Biochemist: The target is an SDR family NAD(P)-dependent oxidoreductase from Pseudomonadota, possibly a single domain of it, with the sequence MEANKIIITGGANRIGAAIAKKLSGSGVEIVIHYNKSKSNAEKLKKELSRNSTKVYLVKGDLSKELDLKKIVKFCKRKLKYFDCLINNASLFENDKLENFTTDSWGKHLRTNLRAPAYLSKEFAKNIKSRNNNIINIIDQRVFKLTPLFFSYTISKTGLYTLTKTSAISLAPKNKSKWDCSRTNAKK
The starting binder is a 68-residue minibinder: MLTPEQRAALKTAEQVAEALEELKEEVEKEAENDPELKEILEEHPVEIEGRPTARGMVFALTEPDGLI

Predicted complex (target, then binder):
């Protein structure tokens, strides 16, 4: 029972492309979201189609609410239902406590935190299989704090917390039997 | 104890982590001839933290350093 209806935000960046390639194959449909990297998205689509993956491209700026709505509408039209949401898109710009702006703060939180929250909410409304998942790509910076990348780090820490709070909100009625995390990143 | 469906969802997250580990290895090889890139790379395994829901799983995956 494999995930076969997949949404990847920022799917045309290096990380998103590696994920899409790993999950690709016959019977798999992937929506690749991109913002500015159209040529990379098109190249990825061609590559994945060689192994019988159905690939759909959708452009959008995740910091804009209307674009989020359009992306969800596109995903529903192409996929019908969802098996896997990968929140991979990320704005990564340096700022500091001393100089962050409302604009920089807002863009980071909207792109890196609000968009995953919104997409997770819509994902949960559109699943059919009990084999489904939301995968949030976070940064080790969440655990190793520095004075750099102030808005970015806070946004990714929020995404880590969102992973936990969305699980609580969507928990079975029998309430959180366990935290099932863990892989030994193995050889 | 995970259900079969939760195990399948975990397996998807493990495939994603594998893709990130493979990409990390590619970047490490590129860094052999790039001193600036080599300086910013740290050995950090891809980590998975997952939590069950009524109808699936939610995961956090830590991306390797140097891939951004």
């Amino acid at each position: 029972m494999e995930a076969n209806k997949i949404i990847i935000t920022g799917g045309a960046n290096r990380i998103g492309a590696a994920i899409a390639k790993k999950l690709s194959g016959s019977g798999v449909e992937i929506v690749i979201h991109y913002n500015k990297s159209k040529s990379n998205a098109e190249k990825l689509k061609k590559e994945l189609s060689r192994n019988s993956t159905k690939v759909y491209l959708v452009k959008g700026d995740l910091s804009k609410e209307l674009d989020l709505k359009k992306i969800v509408k596109f995903c529903k039209r192409k996929l019908k239902y969802f098996d896997c949401l990968i929140n991979n898109a990320s704005l990564f710009e340096n700022d500091k406590l001393e100089n962050f702006t409302t604009d920089s703060w807002g863009k980071h939180l909207r792109t890196n935190l609000r968009a995953p929250a919104y997409l997770s909410k819509e994902f949960a409304k559109n699943i059919k299989s009990r084999n489904n998942n939301i995968i949030n790509i976070i940064d080790q910076r969440v655990f190793k704090l520095t004075p750099l990348f102030f808005s970015y780090t806070i946004s990714k820490t929020g995404l880590y917390t969102l992973t936990k709070t969305s699980a609580i909100s969507l928990a079975p009625k029998n309430k959180s039997k366990w935290d099932c995390s863990r892989t030994n990143a193995k050889k | 104890m995970l259900t079969p469906e939760q195990r399948a969802a975990l397996k998807t997250a493990e495939q994603v982590a594998e893709a990130l580990e493979e990409l990390k290895e590619e970047v490490e090889k590129e860094a052999e001839n790039d001193p600036e890139l080599k300086e910013i790379l740290e050995e950090h395994p891809v980590e998975i933290e997952g939590r069950p829901t009524a109808r699936g799983m939610v995961f956090a995956l830590t991306e390797p350093d140097g891939l951004i």
Structures and outcomes alike are computed, not measured: each change in binding reflects how a structure prediction model rates that variant's interface. First trial: M57P, in the binder's second strand. Does the M57P variant hold on to the target more tightly?

Structural biologist: Seemingly not; its predicted grip loosens. M57 pairs with the target strand through backbone hydrogen bonds with N132 and I134, while its side chain lies against C180. P57 touches only N133, and both backbone bonds are gone. Proline has no backbone N–H to offer, which probably explains much of the loss. The binder's A9 also drops a backbone hydrogen bond to N131. The starting design remains the best design so far.

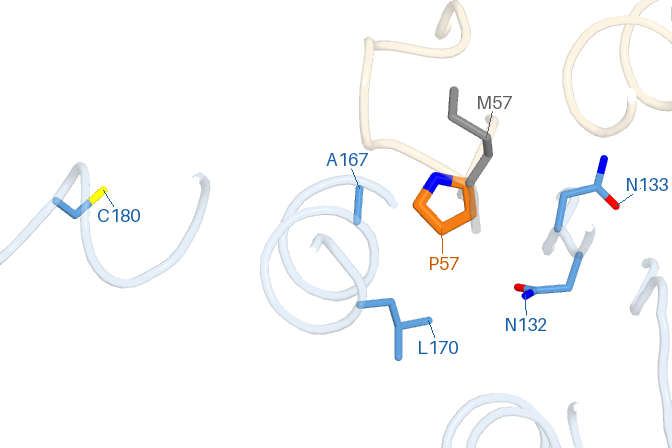
Close-up of M57P, with the old side chain in gray, the new one in orange and target residues, including N132, N133 and C180, in blue. The close-ups each come from a single predicted structure, whose polar contacts are dashed; the text follows the consensus of the predictions, so the two can differ.

Biochemist: Three residues along the same strand, A60Q. Does this edit weaken or strengthen the association of the binder with the target?

Structural biologist: It does neither, by the prediction. A60 sits against the target's I138, Y160 and T163; Q60 keeps Y160 and T163 but leaves I138. Elsewhere, the binder's E14 gains a salt bridge with R182, while T53 loses its contact with A167. These small gains and losses may roughly cancel. A60 stays in the best design so far.

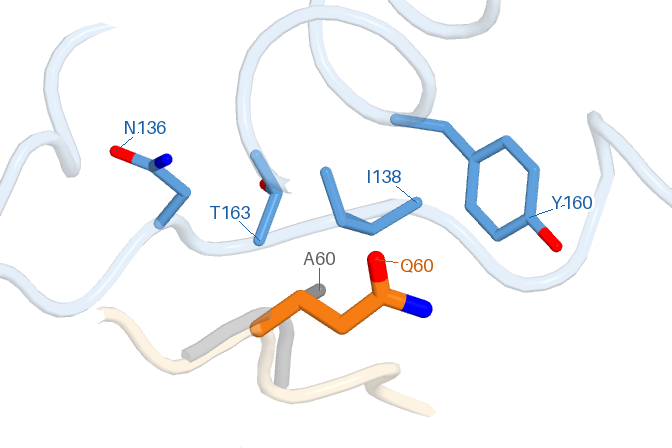
Close-up of A60Q, with the target's N136, I138, Y160 and T163.

Biochemist: Now E42Y, in the binder's second helix. How is the thermodynamic favourability of binding affected?

Structural biologist: It goes down, according to the model. Yet neither E42 nor Y42 has a steady contact with the target, so there is no direct explanation. The whole binder settles somewhat differently, and T53 again loses A167. E63 also moves out of the neighbourhood of D139, a like charge, which ought to help if anything. The contacts leave this result unexplained, and E42 stays.

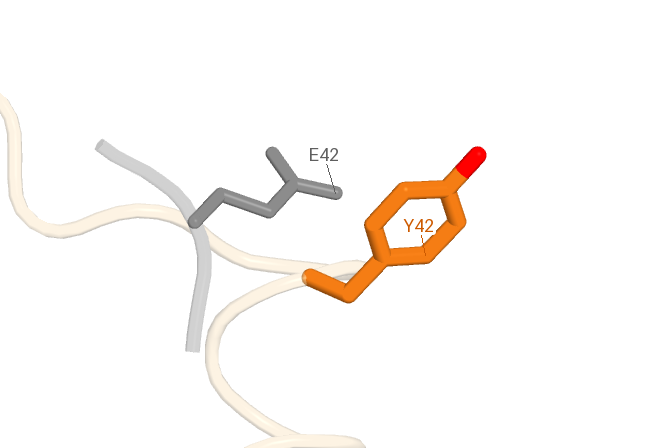
Close-up of E42Y, with the old binder laid onto the new pose and no target residue close enough to be drawn.

Biochemist: A paired edit next: N33D/R55K, both in binder loops. How would you characterise its impact on the bound state?

Structural biologist: The bound state is stabilised, in the model's estimate. The contacts say little about why. Position 33 has no steady target contact before or after. At 55, lysine does what arginine did: it lies against I127 and makes a backbone hydrogen bond to N132. The positive charge is kept too. Since the edits came together, neither can be given the credit. Both are carried forward, so the best design so far now has D33 and K55.

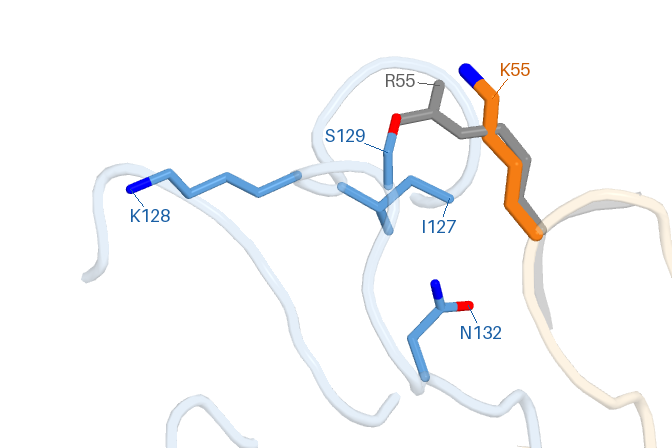
Close-up of R55K, with the target's I127, K128, S129 and N132.

Biochemist: Onto that design goes A19E/H44K, one edit in the first helix and one in a loop. What's the effect on binding to the target?

Structural biologist: Negative, and by a large predicted margin. Beforehand, A19 rests against the target's K22 and H44 against Q140. With both edits, the model no longer settles on a trustworthy arrangement, so the new contacts can't be read. Charge alone would not have foretold this, as a glutamate near K22 could have been favourable. The cause stays open, as does which edit matters more. Neither is kept.

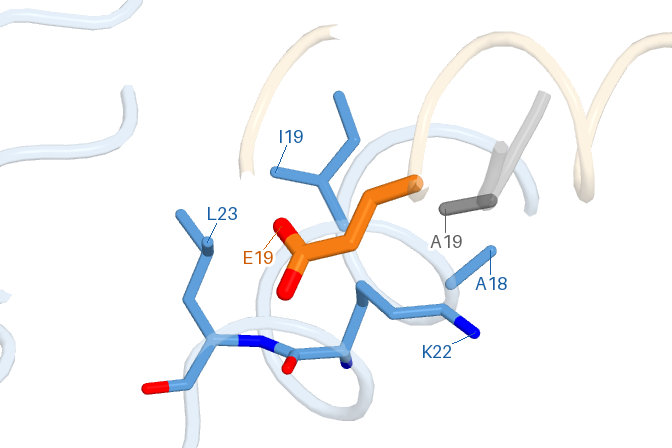
Close-up of A19E, with the variant laid onto the earlier design's pose near the target's A18, I19, K22 and L23.

Biochemist: Then Q6S, near the start of the first helix. Tell me what it does to affinity for the target.

Structural biologist: Lowers it, by the prediction. Q6 has no steady contact with the target, and S6 only grazes W178. The more telling change is distant: the binder's D65 loses its salt bridge with R141, which may account for some of the drop. A60 picks up I138, but that evidently doesn't compensate. Q6 stays.

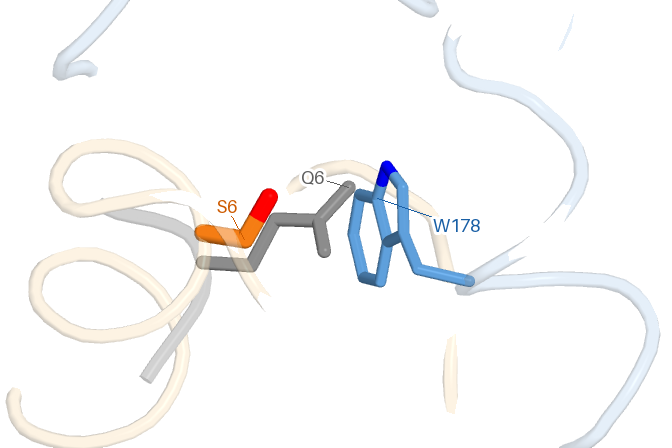
Close-up of Q6S, with the target's W178.

Biochemist: Back to the second strand, near its end, with E63Q. Does this variant hold on to the target more tightly?

Structural biologist: Seemingly yes, in the prediction. E63 makes backbone hydrogen bonds with I138 and Q140, but its acidic side chain lies close to D139, another acid. Q63 keeps both backbone bonds and rests against I137 and D139. Removing the repulsion between like charges is the likely benefit. It comes even though K55 loses its backbone bond to N132. Q63 joins D33 and K55 in the best design so far.

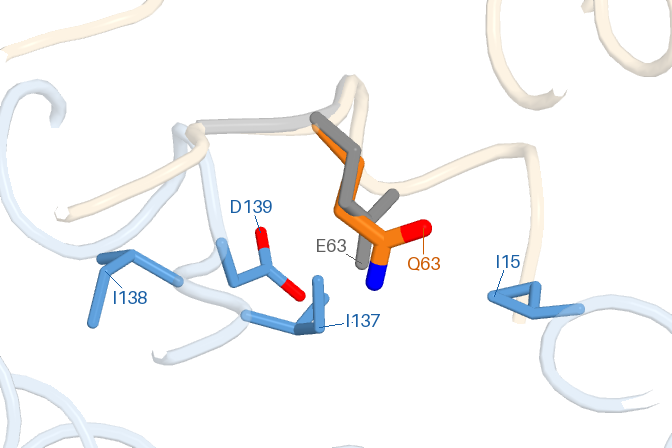
Close-up of E63Q, with the target's I15, I137, I138 and D139.

Biochemist: Another pair: V27L in the first helix with R51F in the first strand. Does V27L/R51F weaken or strengthen the association of the binder with the target?

Structural biologist: Neither, as far as the model can tell. Both V27 and L27 merely graze R14. R51 lies along K164 and A167, despite sharing K164's positive charge; F51 covers both and adds T163. Against that, E26 loses its salt bridge with R14 and Q63 loses I137. Gains and losses may offset each other, though the pair can't be separated. V27 and R51 remain.

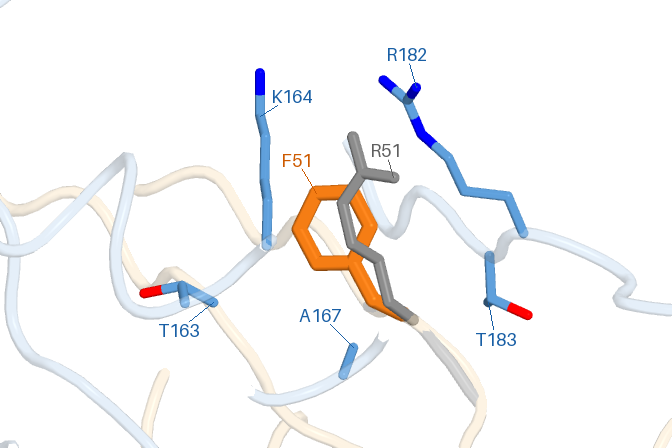
Close-up of R51F, with the target's T163, K164, A167, R182 and T183.

Biochemist: Position 63 again, this time Q63V. How is the thermodynamic favourability of binding affected?

Structural biologist: It goes up, the model predicts. V63 keeps the backbone hydrogen bonds with I138 and Q140, and its side chain now touches I137 alone, no longer D139. A greasy side chain probably suits an isoleucine better than a polar one does. Nearby, L23 gains A18 and I68 gains D139, while L61 gives up I137. V63 replaces Q63 in the best design so far, alongside D33 and K55.

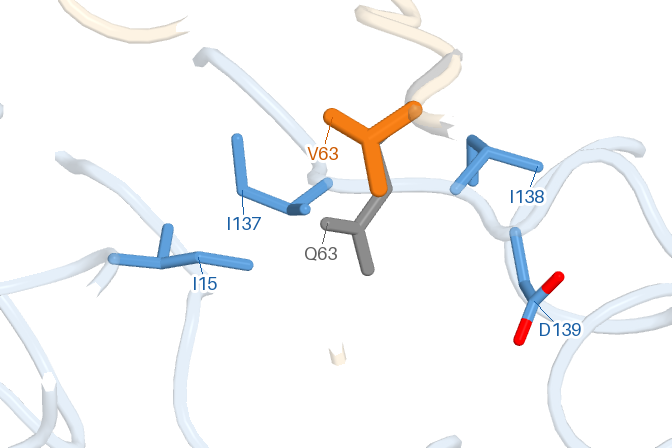
Close-up of Q63V, with the target's I15, I137, I138 and D139.

Biochemist: And A60K, at the position where glutamine was tried earlier? How would you characterise its impact on the bound state?

Structural biologist: The bound state is strongly destabilised, in the prediction. A60 touches Y160 and T163; K60 touches I138 and Y160, and the binder shifts. In the first helix, A9 swaps its backbone hydrogen bond from N133 to N131 and A8 loses M1. T12 gains a hydrogen bond to N131, without rescuing the design. As the long but neutral Q60 was tolerated, lysine's charge is a likelier culprit than length alone. A60 stays.

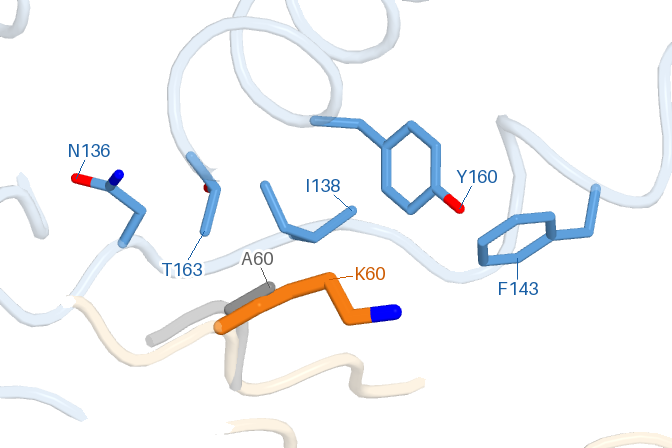
Close-up of A60K, with the target's N136, I138, F143, Y160 and T163.

Biochemist: Next is I68E, the binder's last residue. What's the effect on binding to the target?

Structural biologist: Neutral, by the model's reckoning. I68 lies against F92 and D139; E68 leaves both and touches I15 instead. Swapping a greasy residue for a charged one costs little here, perhaps because this chain end contributes little to the predicted grip. I68 is retained.

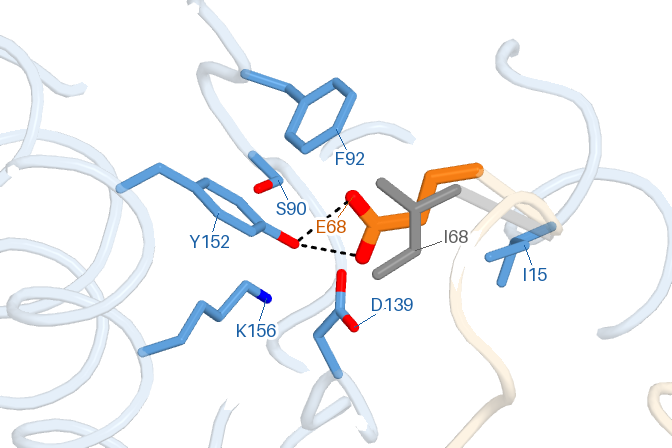
Close-up of I68E, with target residues including I15, F92 and D139.

Biochemist: In the middle of the second strand, F59Y. Tell me what it does to affinity for the target.

Structural biologist: Lowers it, the model suggests. On paper, Y59 does everything F59 did: it touches N133 and I135 and keeps the backbone hydrogen bonds with I134 and N136. But the binder moves, and A9 loses both its backbone hydrogen bond to N133 and its contact there. The added hydroxyl may be unwelcome beside I135, though the contacts don't prove it. F59 stays.

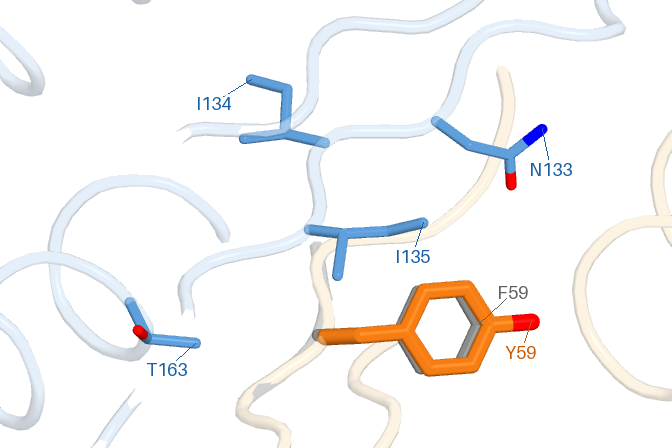
Close-up of F59Y, with the target's N133, I134, I135 and T163.

Biochemist: The same position changes again in L20W/F59S, with L20 in the first helix. Does this variant hold on to the target more tightly?

Structural biologist: Seemingly not; its predicted grip loosens. S59 keeps the backbone hydrogen bonds with I134 and N136, but its side chain no longer reaches N133 or I135. W20 trades I19 for I15, and both T12 and V16 let go of L23. Losing the large aromatic ring at 59 is a plausible part of the cost, but the tryptophan may share the blame. Neither edit is kept.

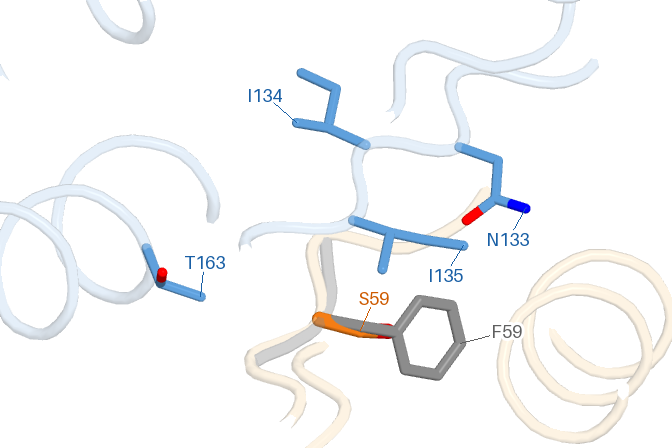
Close-up of F59S, with the target's N133, I134, I135 and T163.

Biochemist: Two acids in the first helix go at once in E18V/E22A. Does that weaken or strengthen the association of the binder with the target?

Structural biologist: It weakens it, in the prediction. E18 and E22 both form salt bridges with the target's K22. V18 has no steady contact, and A22 merely rests against K22. Losing both opposite charges around that lysine is the likely cost, although the pair can't be divided. The binder also shifts, and K11 loses its salt bridge with E2. Both glutamates stay.

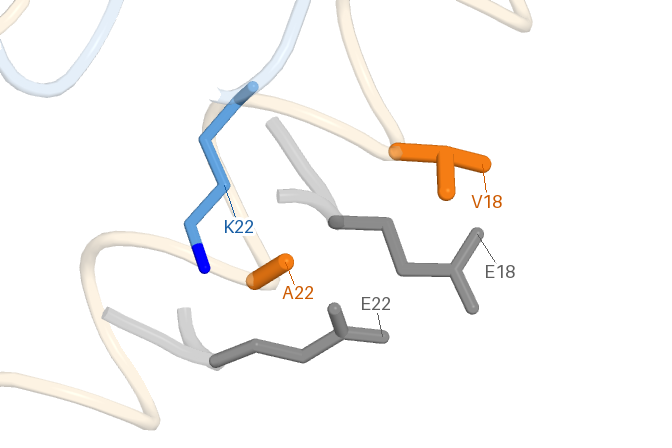
Close-up of E18V and E22A, with the old binder laid onto the new pose near the target's K22.

Biochemist: Now E5Q/V58T, the first in the first helix and the second in the second strand. How is the thermodynamic favourability of binding affected?

Structural biologist: It goes down, and the predicted drop is large. E5 touches N131, while Q5 has no steady contact. V58 sits against I134, T163 and A167; T58 keeps the first two but loses A167. A more polar side chain may fit less well at 58, but E5Q could contribute. A9 also loses its hold on N133. The best design so far keeps E5 and V58.

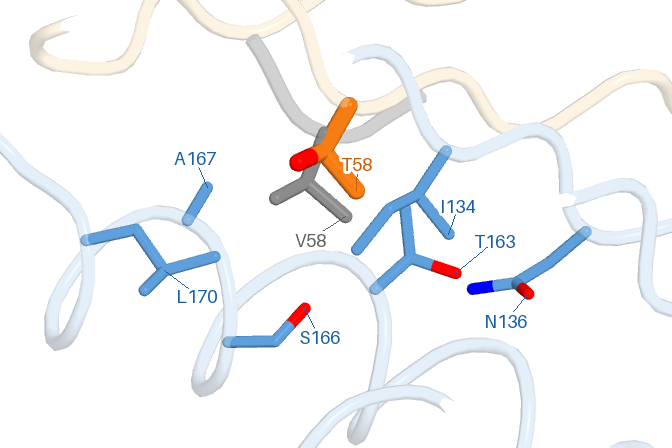
Close-up of V58T, with target residues including I134, T163, A167 and L170.

Biochemist: In the loop between the strands, T53E. How would you characterise its impact on the bound state?

Structural biologist: The bound state is strongly destabilised, the model predicts. T53 nestles against A167 and L170. E53 keeps A167, loses L170 and reaches T163 and K164. Being near a lysine should suit an acid, so charge doesn't explain the drop. Giving up the greasy L170 may be part of it. The binder also shifts, with T12 and V16 leaving L23 and K11 losing its salt bridge with E2. T53 stays.

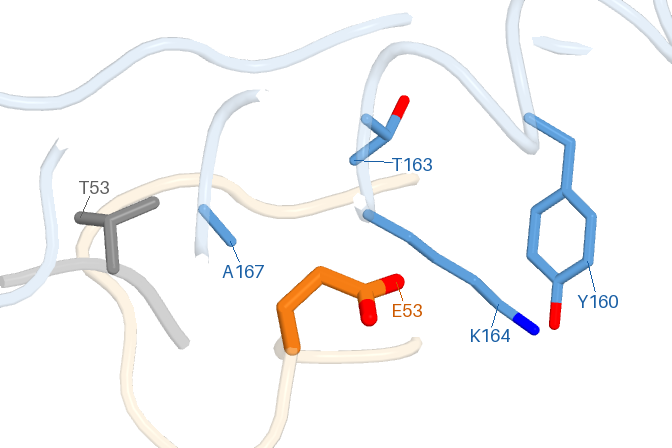
Close-up of T53E, with the old binder laid onto the new pose near the target's Y160, T163, K164 and A167.

Biochemist: Another pair, V16F/H44L, in the first helix and a loop. What's the effect on binding to the target?

Structural biologist: Negative, with a large predicted loss. V16 rests against I19 and L23. F16 keeps L23, leaves I19 and reaches A3, C84 and N133. L44 holds on to Q140 and adds K144. Despite these new contacts, the binder shifts, and A9 loses N133. The bulk of phenylalanine may force that movement, but H44L isn't isolated. Neither edit is carried forward.

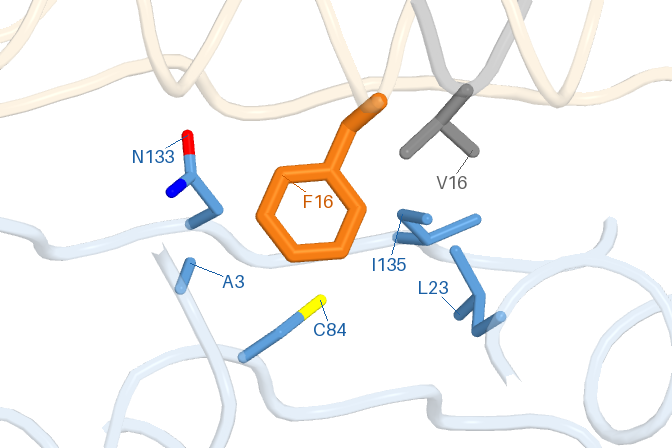
Close-up of V16F, with the old binder laid onto the new pose near the target's A3, L23, C84, N133 and I135.

Biochemist: And R51K, in the first strand? Tell me what it does to affinity for the target.

Structural biologist: Leaves it unchanged, as predicted. R51 lies along K164 and A167; K51 touches only A167. T53 loses A167 and A8 loses M1, yet the overall estimate hardly moves. Together with the earlier phenylalanine variant, this suggests position 51 is forgiving. R51 stays.

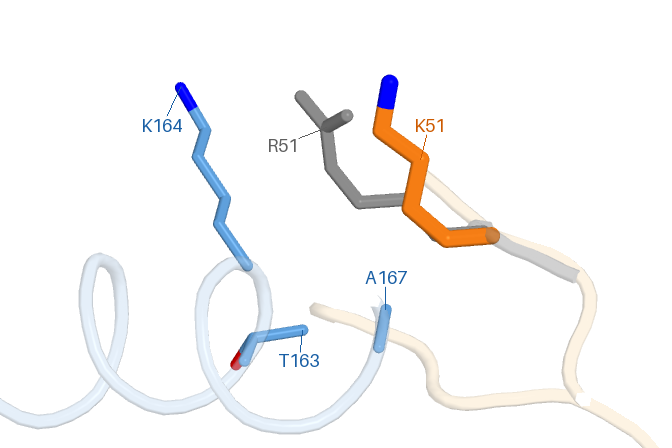
Close-up of R51K, with the target's T163, K164 and A167.

Biochemist: So which design finishes as the overall best?

Structural biologist: The one carrying N33D, R55K and E63V, the last reached by way of glutamine. It is predicted to bind far better than the starting design, and its modelled interface is confident. Whether it really binds is unknown. Its sequence is MLTPEQRAALKTAEQVAEALEELKEEVEKEAEDDPELKEILEEHPVEIEGRPTAKGMVFALTVPDGLI

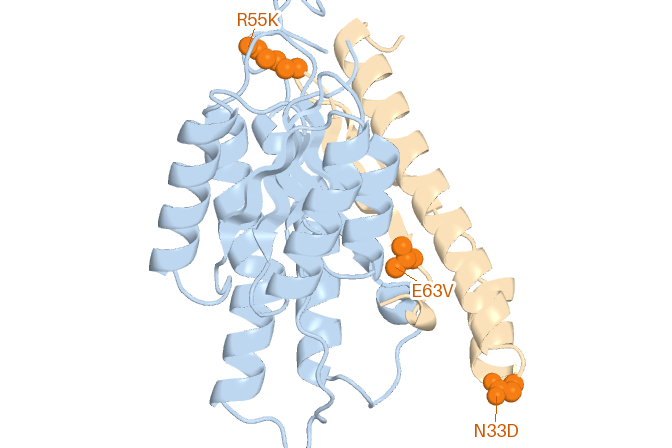
The whole final complex, with the target in pale blue, the binder in pale orange and the side chains that differ from the start as orange spheres.

Biochemist: What, then, does this target want from a binder?

Structural biologist: The predictions favor a binder strand that pairs with the target's strand from N132 to Q140. Binder positions 57, 59, 61 and 63 supply the backbone hydrogen bonds, so proline is a poor choice at 57. Position 59 favors phenylalanine: tyrosine does worse alone, and serine does worse alongside L20W. Position 63 favors a greasy side chain against I137, with valine ahead of glutamine and glutamine ahead of glutamate, which sits too near D139.

Biochemist: And around that strand?

Structural biologist: At 60, keep the side chain uncharged: alanine and glutamine come out level, while lysine is heavily penalised. At 53, small threonine is favored over glutamate. Valine looks preferable at 58, though threonine was tried only together with E5Q.

Biochemist: What about the first helix?

Structural biologist: It should offer acids at 18 and 22 to the target's K22, although those two were only removed together. Greasy residues at 16, 20 and 23 face a greasy patch of the target that includes I15, I19 and L23. Larger aromatics at 16 and 20 fared poorly, but always with a second edit. Positions 51 and 68 tolerate change, so they are less promising places to seek gains. The benefit of N33D/R55K is still unassigned, and testing each edit alone would be the way to settle it.